# Antibody mutations against a Marinobacter GGDEF domain-containing protein

The target was a GGDEF domain-containing protein from an unclassified Marinobacter.

Target sequence: MLKVRNGKSQERLVFVLRDDSARRRENERLSWEASHDPLTQLLNRRAFGLGLDKALLEAGQNKVATVMCLIDLDHFKPVNDKGGHLTGDELLRRLADLLRQTVRQSDTVARLGGDEFGILLPSCGMECAEALAERIRAGIEVLVVEHEGEDYSVTASIGLAQINPTDTSTKAIMARADEGSYLAKGRGRNQVVLMSGA

Starting antibody Fv, numbered sequentially along each chain: VH: EVKLVESGGGLVKPGGSLKLSCAASGFTFSDYWMSWVRQSPEKRLEWVAEVNQDGSDKYYPDTVTGRFTISRDNAKNILYLEMSSLRSEDTAMYYCTRNKRPDSDGSYFGYWGQGTLVTVSA VL: DILLTQSPASLSASVGETVTITCRASENVGNKVAWYQQKQGKSPQLLVYNGFYDAEGVPSRFSGSGSDTQFSLKINTLQPEDFGTYYCQHFYDYPTTFGGGTKLEIK

Predicted complex (target, then binder):
Amino acid sequence: MLKVRNGKSQERLVFVLRDDSARRRENERLSWEASHDPLTQLLNRRAFGLGLDKALLEAGQNKVATVMCLIDLDHFKPVNDKGGHLTGDELLRRLADLLRQTVRQSDTVARLGGDEFGILLPSCGMECAEALAERIRAGIEVLVVEHEGEDYSVTASIGLAQINPTDTSTKAIMARADEGSYLAKGRGRNQVVLMSGA
Amino acid sequence: EVKLVESGGGLVKPGGSLKLSCAASGFTFSDYWMSWVRQSPEKRLEWVAEVNQDGSDKYYPDTVTGRFTISRDNAKNILYLEMSSLRSEDTAMYYCTRNKRPDSDGSYFGYWGQGTLVTVSA
Amino acid sequence: DILLTQSPASLSASVGETVTITCRASENVGNKVAWYQQKQGKSPQLLVYNGFYDAEGVPSRFSGSGSDTQFSLKINTLQPEDFGTYYCQHFYDYPTTFGGGTKLEIK
């Protein structure tokens, strides 16, 4: 804070330049926070929804076949209950890093909330998506976070849903992928279930 | 179409017993956890029993533990609730539900039947 | 047991208005909350699960939000068929419990 009382245009030019830089950085930060999860730095649920809207539109135009992948962690609550909140957070960060390293640049990866993650796989049929989902499942299975001498790990139940031109809403696509993850949990967890569209 | 149809409700005296049934159709019954949820005359909802896919794990709140038994017959697609030592506070509409159980210690209830009324009165 | 406190207990609103119903949990439940609608004489029906996912067939005017201990159900542009009672429910720990309900009356 300067106390100079010259009050001429040169001081205003300096402050204007600093203010413009700070405003630009703040606008970029606010834009980032609106689209990203603060814990994992993946896209957030809102940004994922926009990607899903685009994928449905593109499927209706017969341009791009996209598969939605819903990842639901198995046994995540015990990690928080026994290892504490910080241990659960570290597991989620490690998972996010795994997801970033496994997907392609063209793929969308988001944390949808809690222990759920979403992926959009453009130009990827169900066979391609199953192969990627299996790599993710296997990678999650071997993640370990240590806290106070104890090891904590999870597995994932994963649902795959192809986005079809006949889908009437993104809610239907989400529900179909979610049903896949639910069926995976019921079939023993730690697996991928492919849902046919209709 | 997912369809759940409860039966077996009725009037029973305190201390009596009753067995409710829920016929399920329109989905692969053995793939889903199932629950019973009741609604009191005051319109309060209370979860009262839950069972996993093969019937091996059963869960109850303290209000009914030792008195109610949930079971399922996956060959017939029927969910059961055996109630004993009934009390006036057990008076309620009893709903059969098809659940989703995420990785947590509880379920939310995706589909509900129409309910069967149980009245416990002297 | 985790206690859910819904507010308001009852609410009157006109068709076309936007209303918000709240649910406060006595403990942190993450996003493990569901919302149900019960119309007069009918069984409850799932509207929202995991805090914000809409159930299949639910109109887009319904939306859930919140996390941890504070949750909301927003109903945009009320329709005559939205009259009824709304319940929140947590499924974080056994026993899973419900809120006391919010009765929505449409003028």
């Amino acid at each position: 804070m300067l106390k100079v009382r010259n009050g001429k245009s040169q001081e205003r030019l300096v402050f204007v330049l600093r203010d413009d830089s700070a405003r630009r950085r703040e606008n970029e930060r606010l834009s980032w926070e609106a689209s990203h999860d603060p814990l994992t730095q993946l896209l957030n649920r809102r940004a994922f929804g926009l990607g899903l809207d685009k994928a449905l539109l593109e499927a209706g135009q017969n341009k791009v076949a996209t598969v939605m992948c819903l990842i639901d962690l198995d046994h995540f609550k015990p990690v928080n209950d026994k290892g504490g909140h910080l241990t659960g957070d570290e597991l989620l960060r490690r998972l996010a890093d795994l997801l970033r390293q496994t997907v392609r640049q063209s793929d969308t990866v988001a944390r949808l909330g809690g222990d759920e993650f979403g992926i959009l796989l453009p130009s990827c049929g169900m066979e391609c998506a199953e192969a990627l989902a299996e790599r993710i499942r296997a990678g999650i299975e071997v993640l370990v976070v240590e806290h106070e001498g104890e090891d904590y790990s999870v597995t994932a139940s994963i649902g795959l849903a192809q986005i079809n031109p006949t889908d009437t809403s993104t809610k239907a696509i989400m529900a179909r992928a979610d049903e896949g993850s639910y069926l995976a949990k019921g079939r023993g967890r730690n697996q991928v279930v492919l849902m046919s569209g209709a | 179409e997912v369809k759940l149809v409860e039966s077996g409700g009725g009037l029973v005296k305190p201390g009596g017993s009753l067995k409710l049934s829920c016929a399920a159709s329109g989905f692969t019954f053995s793939d889903y956890w199932m629950s019973w949820v009741r609604q009191s005359p005051e319109k309060r909802l209370e979860w009262v029993a839950e069972v996993n896919q093969d019937g091996s794990d059963k869960y109850y709140p303290d209000t009914v533990t030792g008195r109610f038994t949930i079971s399922r017959d996956n060959a017939k697609n029927i969910l059961y609730l055996e109630m004993s030592s009934l009390r006036s506070e057990d008076t309620a509409m009893y709903y059969c539900t098809r659940n989703k159980r995420p990785d947590s210690d509880g379920s939310y209830f995706g589909y509900w039947g129409q309910g069967t009324l149980v009245t416990v009165s002297a | 047991d985790i206690l859910l406190t819904q507010s308001p207990a009852s609410l009157s609103a006109s068709v076309g208005e936007t209303v918000t119903i709240t649910c406060r949990a006595s403990e942190n439940v993450g996003n493990k909350v569901a919302w149900y609608q019960q119309k007069q004489g009918k069984s409850p029906q799932l509207l929202v699960y995991n805090g914000f996912y809409d159930a299949e067939g639910v109109p887009s005017r319904f939306s859930g939000s919140g996390s941890d201990t504070q949750f909301s159900l927003k109903i945009n542009t009320l329709q005559p068929e939205d009259f009824g009672t709304y319940y929140c429910q947590h499924f974080y720990d056994y026993p899973t419990t419900f809120g006391g309900g919010t009765k929505l009356e449409i003028k």

All structures and binding outcomes here were computed rather than measured.

## Heavy-chain Y108K and light-chain Y49G

Heavy-chain Y108 in CDR-H3 became lysine, and light-chain framework Y49 became glycine. The starting design could not be placed reliably on the target, so neither tyrosine had known contacts. With these mutations, predicted binding weakened. The variant's placement was also uncertain, leaving the loss unexplained.

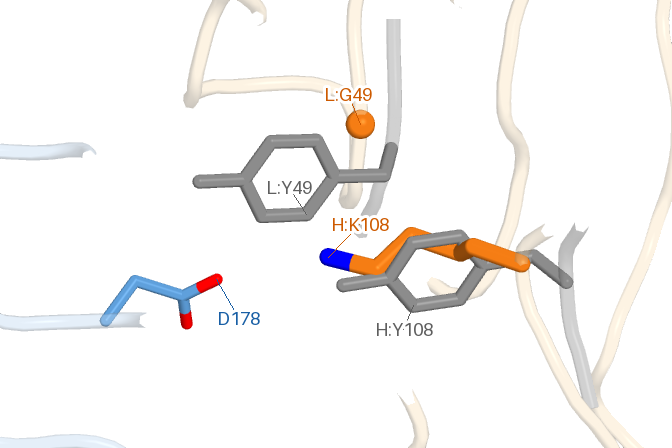
Light-chain Y49G and heavy-chain Y108K with target D178, showing old side chains in gray, new ones in orange and target residues in blue. Only one of the repeated predictions is pictured each time, with dashes for its possible hydrogen bonds; the text follows the consensus of the predictions, so the two can differ.

## Heavy-chain N99M

This mutation exchanged a polar CDR-H3 asparagine, with no known partner, for a longer, hydrophobic methionine. There was reason to expect weaker binding than for the starting design. No dependable model of the complex emerged to say why.

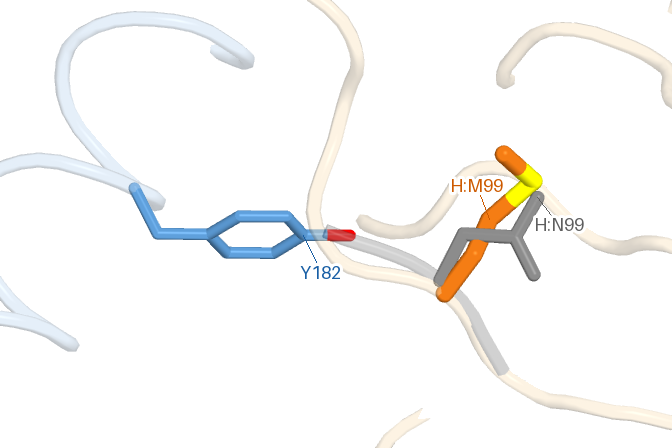
Heavy-chain N99M with target Y182.

## Heavy-chain R101D and light-chain D54P

R101D reversed a charge in CDR-H3, while D54P put a rigid proline in CDR-L2. Neither original residue had established contacts. The computed verdict on the pair was unfavorable. The binding mode stayed unresolved, and neither mutation could be singled out.

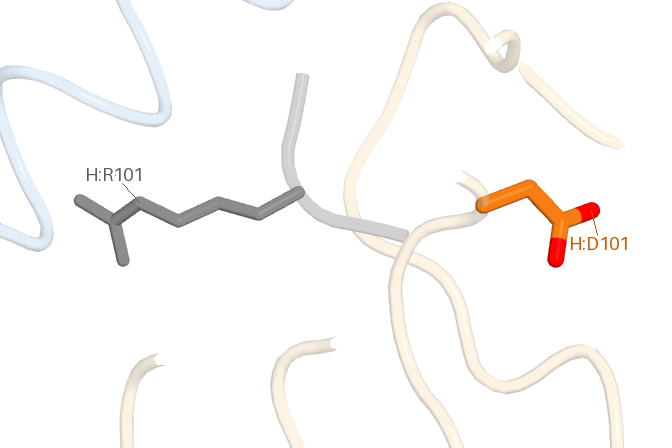
Heavy-chain R101D, with the old binder laid onto the new pose and no target residue close enough to draw.

## Heavy-chain K100T and light-chain F52L

A CDR-H3 lysine became a short, neutral threonine, and a CDR-L2 phenylalanine became leucine, both at positions without known partners. This variant was predicted to underperform the running best. It gave up a charge and an aromatic ring, but yielded no trustworthy contacts to interpret.

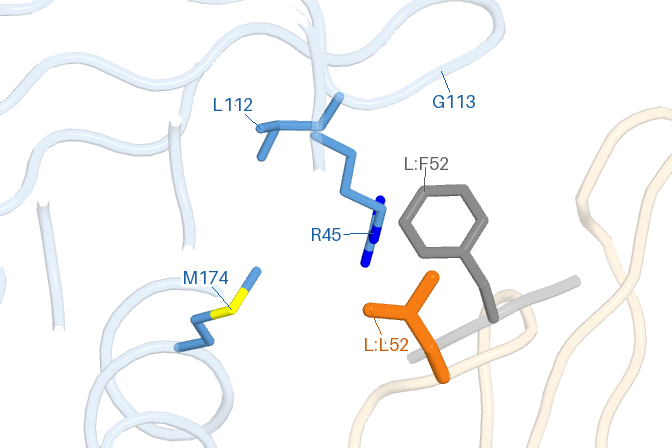
Light-chain F52L with target R45, L112, G113 and M174.

## Heavy-chain Q53F and light-chain F52L

Here F52L was paired with a glutamine-to-phenylalanine mutation in CDR-H2, again without known contacts for the old residues. With this combination, modelled binding declined, and the antibody's position remained uncertain. Both variants containing F52L had lost ground, although it was never tested alone.

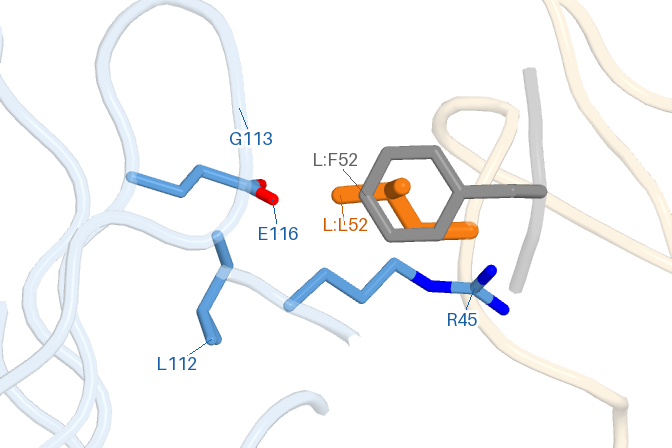
Light-chain F52L with target R45, L112, G113 and E116.

## Heavy-chain Y32F and D105N

Y32F removed a hydroxyl from CDR-H1, and D105N neutralized a charge in CDR-H3. What either group had touched was unknown. The calculations gave reason to expect weaker binding. Both mutations nearly preserved side-chain shape, but no reliable structure showed which mattered.

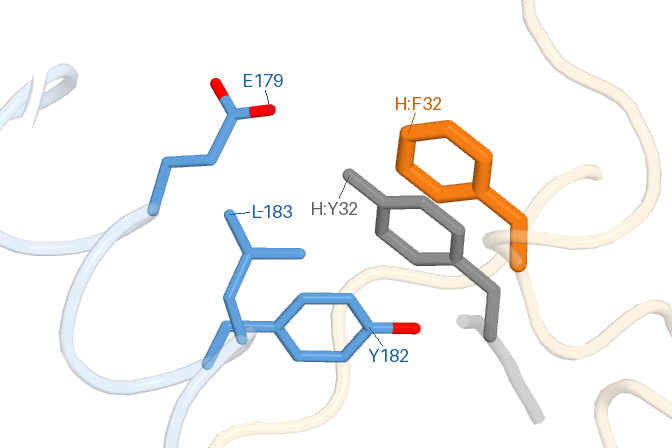
Heavy-chain Y32F with target E179, Y182 and L183.

## Heavy-chain R101S and light-chain Y92I

The CDR-H3 arginine shrank to serine, and a CDR-L3 tyrosine became isoleucine. Neither had a defined partner in the starting design. The predicted effect on binding was unfavorable, and the variant again lacked a convincing placement that could explain it.

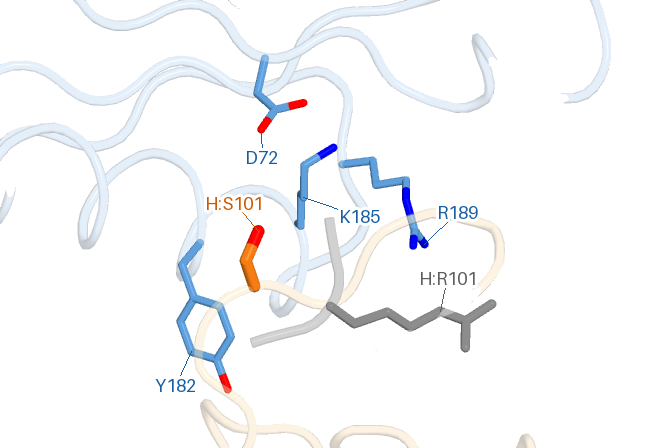
Heavy-chain R101S with target D72, Y182, K185 and R189.

## Heavy-chain K100I and light-chain K32W

Two lysines without known contacts, in CDR-H3 and CDR-L1, gave way to hydrophobic residues. In the predictions, this variant fell behind the running best, still the starting design. The added hydrophobic surface did not produce a well-defined complex.

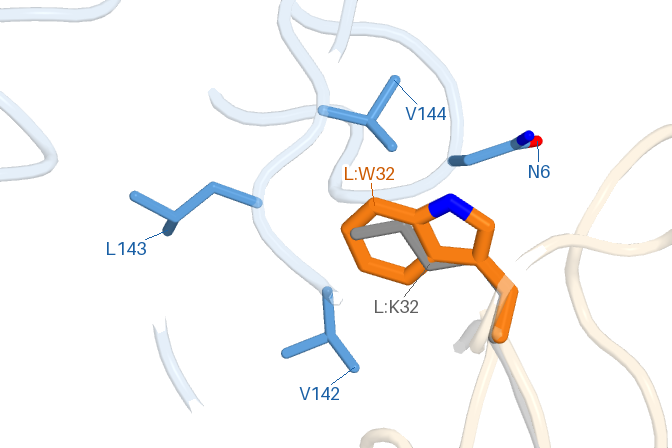
Light-chain K32W with target N6, V142, L143 and V144, the old binder laid onto the new pose.

## Light-chain F52W and Y53W

Two adjacent aromatic residues in CDR-L2, neither with established contacts, were enlarged to tryptophan. With these mutations, predicted binding improved, and the variant became the running best.

The antibody now had a credible pose. Both tryptophans lay against target L112 and M174. W52 also touched target R45, while W53 reached target L70 and hydrogen-bonded to target E116. The broad indole rings probably suited this hydrophobic patch, formed by two strand leucines and a helix methionine, and an indole NH could also serve the neighboring acid. The credit belonged to the pair.

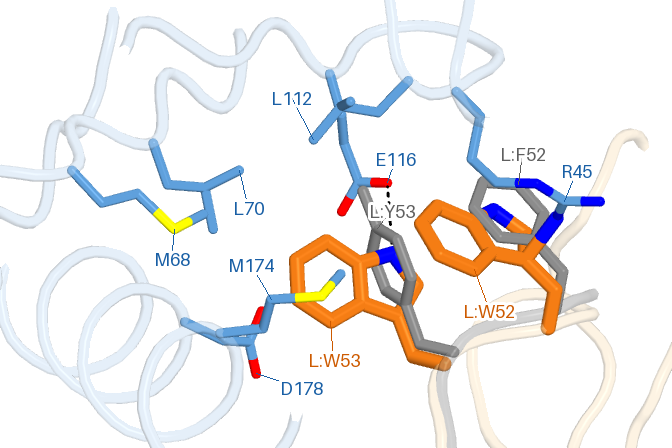
Light-chain F52W and Y53W with target R45, M68, L70, L112, E116, M174 and D178.

## Light-chain G30M

G30 in CDR-L1 had no side chain and no persistent contact with the target. There was reason to expect that methionine here made binding much stronger, and the mutation was carried forward.

M30 rested against target F76 and D115, plausibly filling space that glycine had left empty. The effects also spread. Heavy-chain D31 gained contact with target L183, and heavy-chain W33 gained a backbone hydrogen bond to target Y182. Meanwhile, heavy-chain D105 lost its packing against target K77, and light-chain Y49 lost a hydrogen bond to target D178. Part of the benefit may therefore have come from a resettling of the interface.

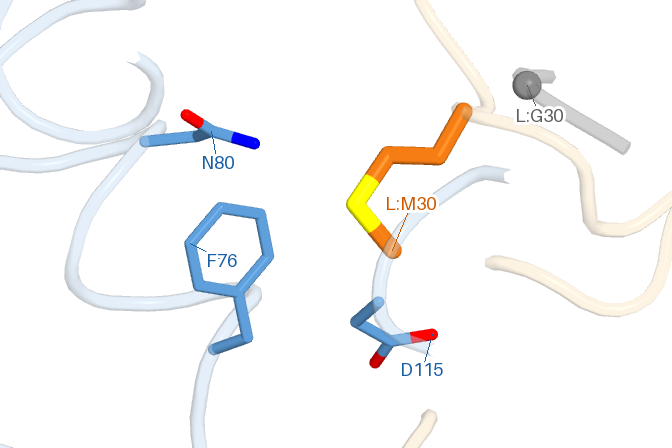
Light-chain G30M with target F76, N80 and D115.

## Light-chain Y92S

Y92 in CDR-L3 had leaned on target K77. Its replacement by serine was evaluated, and the computed call was strongly unfavorable.

S92 only grazed K77. Light-chain N31 lost its hydrogen bond to target E116, and a new backbone hydrogen bond from heavy-chain P102 to target K185 did not compensate. An aromatic ring can cover the long aliphatic stem of a lysine, and serine was probably too small to do so. Y92 was retained.

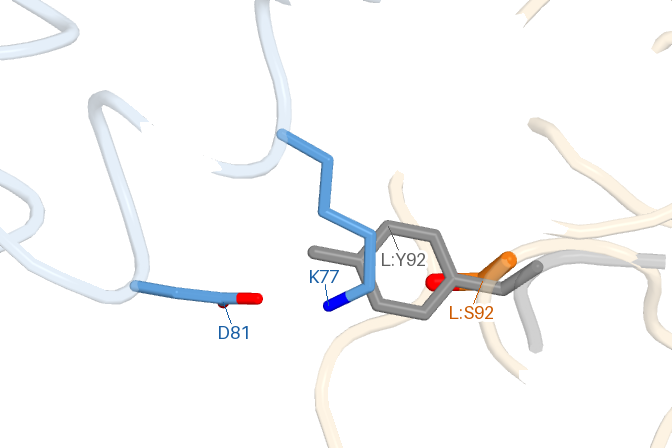
Light-chain Y92S with target K77 and D81.

## Light-chain D54E

D54 in CDR-L2 had touched target K171 without forming a salt bridge. The glutamate variant was predicted to outperform the running best, and took its place.

E54 kept the packing and added a salt bridge to K171. Since the charge was unchanged, the likely advantage was reach: one more methylene let the carboxylate meet the lysine's amino group.

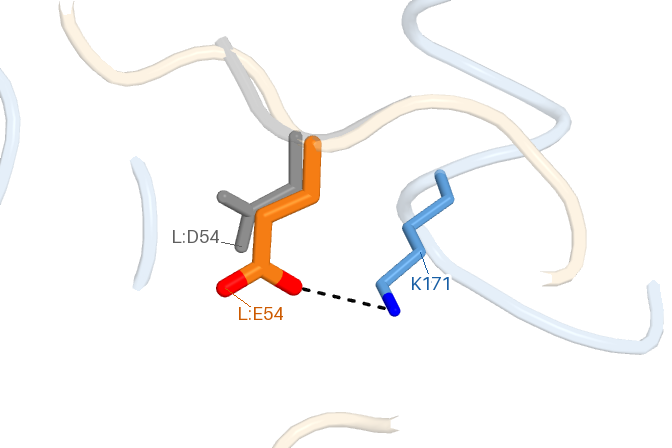
Light-chain D54E with target K171.

## Heavy-chain Y32K

Y32 in CDR-H1 had hydrogen-bonded to target E179 and lain against both E179 and Y182. With lysine in its place, modelled binding weakened, and the running best was unchanged.

K32 formed a salt bridge with E179 and still touched Y182. However, heavy-chain K100 lost its salt bridge to target D178 and its packing on Y182, and heavy-chain D103 lost contact with target D74. The two lysines may have competed for the same acidic stretch of helix, so that one salt bridge came at the expense of another.

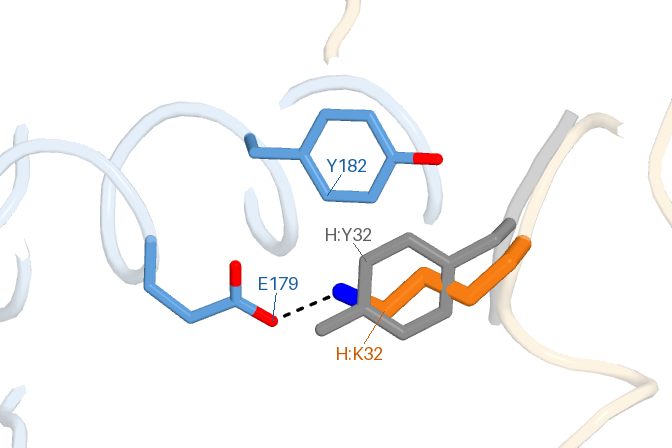
Heavy-chain Y32K with target E179 and Y182.

## Light-chain K32R

Light-chain K32 in CDR-L1 had formed a salt bridge with D115, in a target loop. The models gave reason to expect that arginine made binding much weaker, and lysine was kept.

R32 made the same salt bridge, so the contacts did not explain the loss. Preserving a charge pair was no guarantee of preserving predicted affinity.

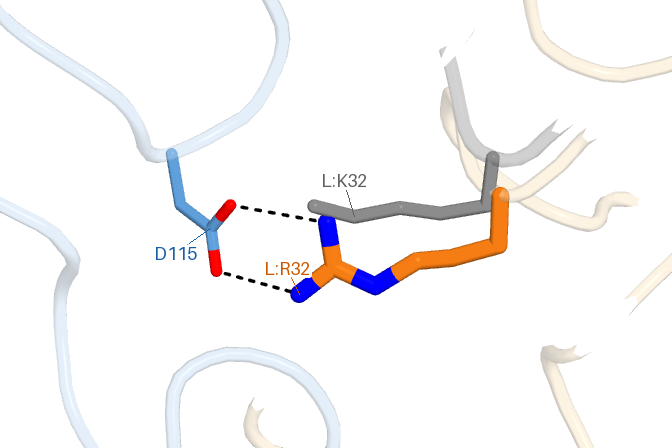
Light-chain K32R with target D115.

## Heavy-chain Y32K and K100G

This variant combined Y32K with removal of the K100 side chain in CDR-H3. Y32 had contacted target E179 and Y182, while K100 had formed salt bridges with target D178 and E179 and packed against Y182. The computed verdict was favorable, and both mutations entered the running best.

K32 again paired with E179 and touched Y182, and G100 made a backbone hydrogen bond to Y182. Heavy-chain R101 gained salt bridges with target D72 and E116, although heavy-chain D103 lost its contacts with target D74, H75 and R189.

Because Y32K alone had been unfavorable, K100G made the difference in that background. Glycine probably relieved competition between the lysines and let the loop reposition R101. Whether it would have helped without K32 was not tested.

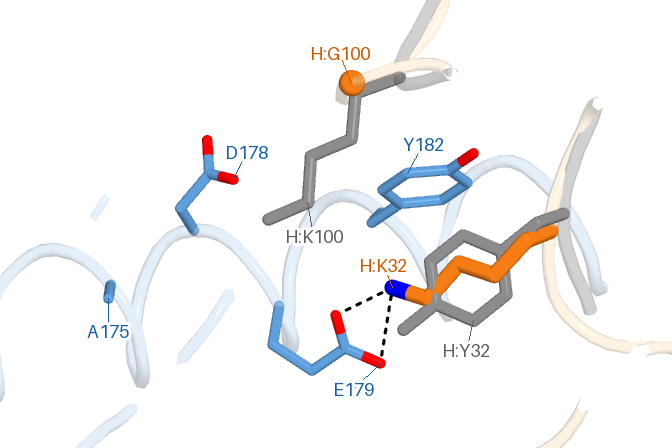
Heavy-chain K100G and Y32K with target A175, D178, E179 and Y182.

## Heavy-chain G100D and light-chain Y49I

G100 had made the backbone hydrogen bond to target Y182, and framework Y49 had only brushed target D178. With aspartate and isoleucine at these positions, the variant was predicted to underperform the running best by a wide margin, and was set aside.

The complex could no longer be modelled reliably. Aspartate may have been repelled by target D178 and E179, or restricted the loop, but its effect could not be separated from that of Y49I.

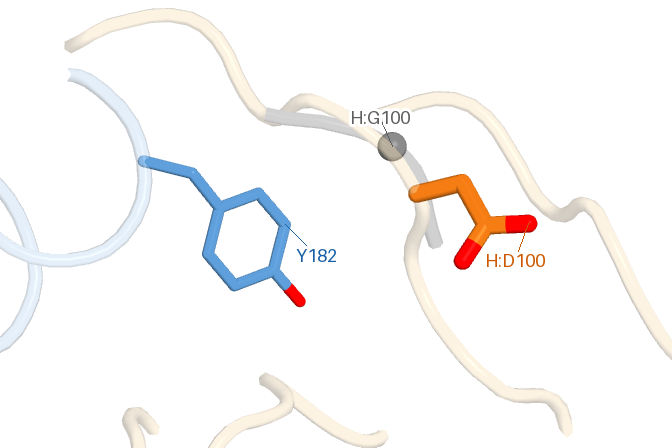
Heavy-chain G100D with target Y182.

## Heavy-chain Y108G

Y108 in CDR-H3 had made only marginal contact with target D178. With glycine there, predicted binding weakened sharply, and the tyrosine was kept.

G108 made no lasting target contact, and the antibody shifted. Heavy-chain D31 lost target L183, while heavy-chain W33 and N99 lost their backbone hydrogen bonds to target Y182. The tyrosine probably supported the loop's shape or the pairing of the two chains, a role that its target contacts alone would not reveal.

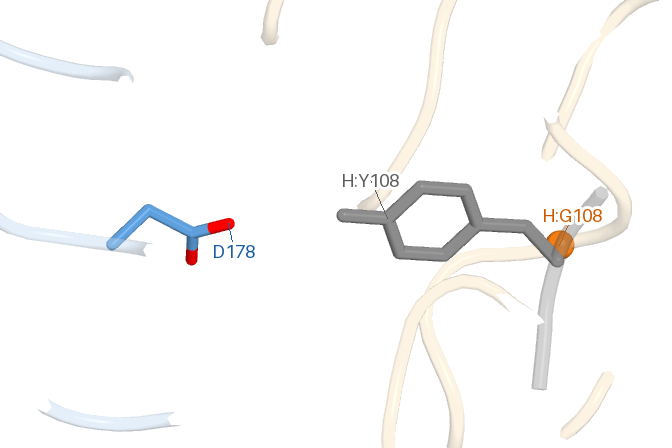
Heavy-chain Y108G with target D178.

## The best design

The best design carried heavy-chain Y32K and K100G with light-chain G30M, F52W, Y53W and D54E. It had a confidently modelled interface and was predicted to bind far better than the starting design.

Final sequence: VH: EVKLVESGGGLVKPGGSLKLSCAASGFTFSDKWMSWVRQSPEKRLEWVAEVNQDGSDKYYPDTVTGRFTISRDNAKNILYLEMSSLRSEDTAMYYCTRNGRPDSDGSYFGYWGQGTLVTVSA VL: DILLTQSPASLSASVGETVTITCRASENVMNKVAWYQQKQGKSPQLLVYNGWWEAEGVPSRFSGSGSDTQFSLKINTLQPEDFGTYYCQHFYDYPTTFGGGTKLEIK

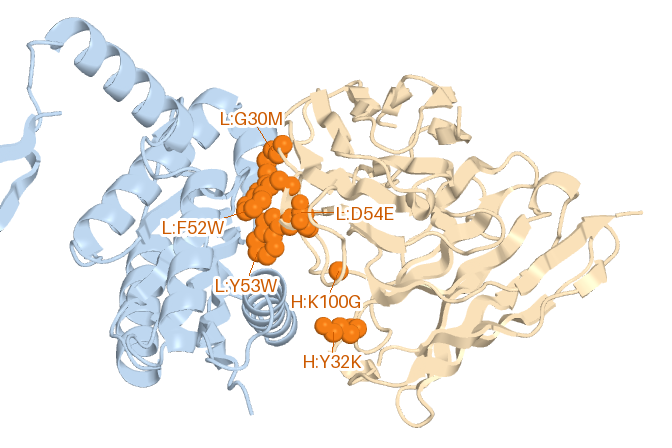
The whole final complex, with the target in pale blue, the binder in pale orange and side chains that differ from the start as orange spheres.

## What the predictions favored

On the light chain, the predictions favored tryptophans at 52 and 53 over the target's L70, L112 and M174 patch, and methionine at 30 against target F76. They also favored glutamate at 54 to reach target K171, lysine at 32 for target D115, and tyrosine at 92 against target K77.

On the heavy chain, the preferred arrangement was lysine at 32, facing target E179, together with glycine at 100. Positions 33, 99 and 100 held target Y182 through backbone hydrogen bonds, and R101 paired with target D72, E116 and D178. Heavy-chain D103 remained close to the like charges of target D72 and D115, a possible liability that went untested.

The predictions argued against shrinking light-chain Y92 or heavy-chain Y108, swapping light-chain K32 for arginine, keeping lysines at both heavy-chain 32 and 100, and combining heavy-chain G100D with light-chain Y49I. Overall, they favored large hydrophobic side chains on the target's nonpolar patches, and complementary charges with enough reach and room to meet their partners.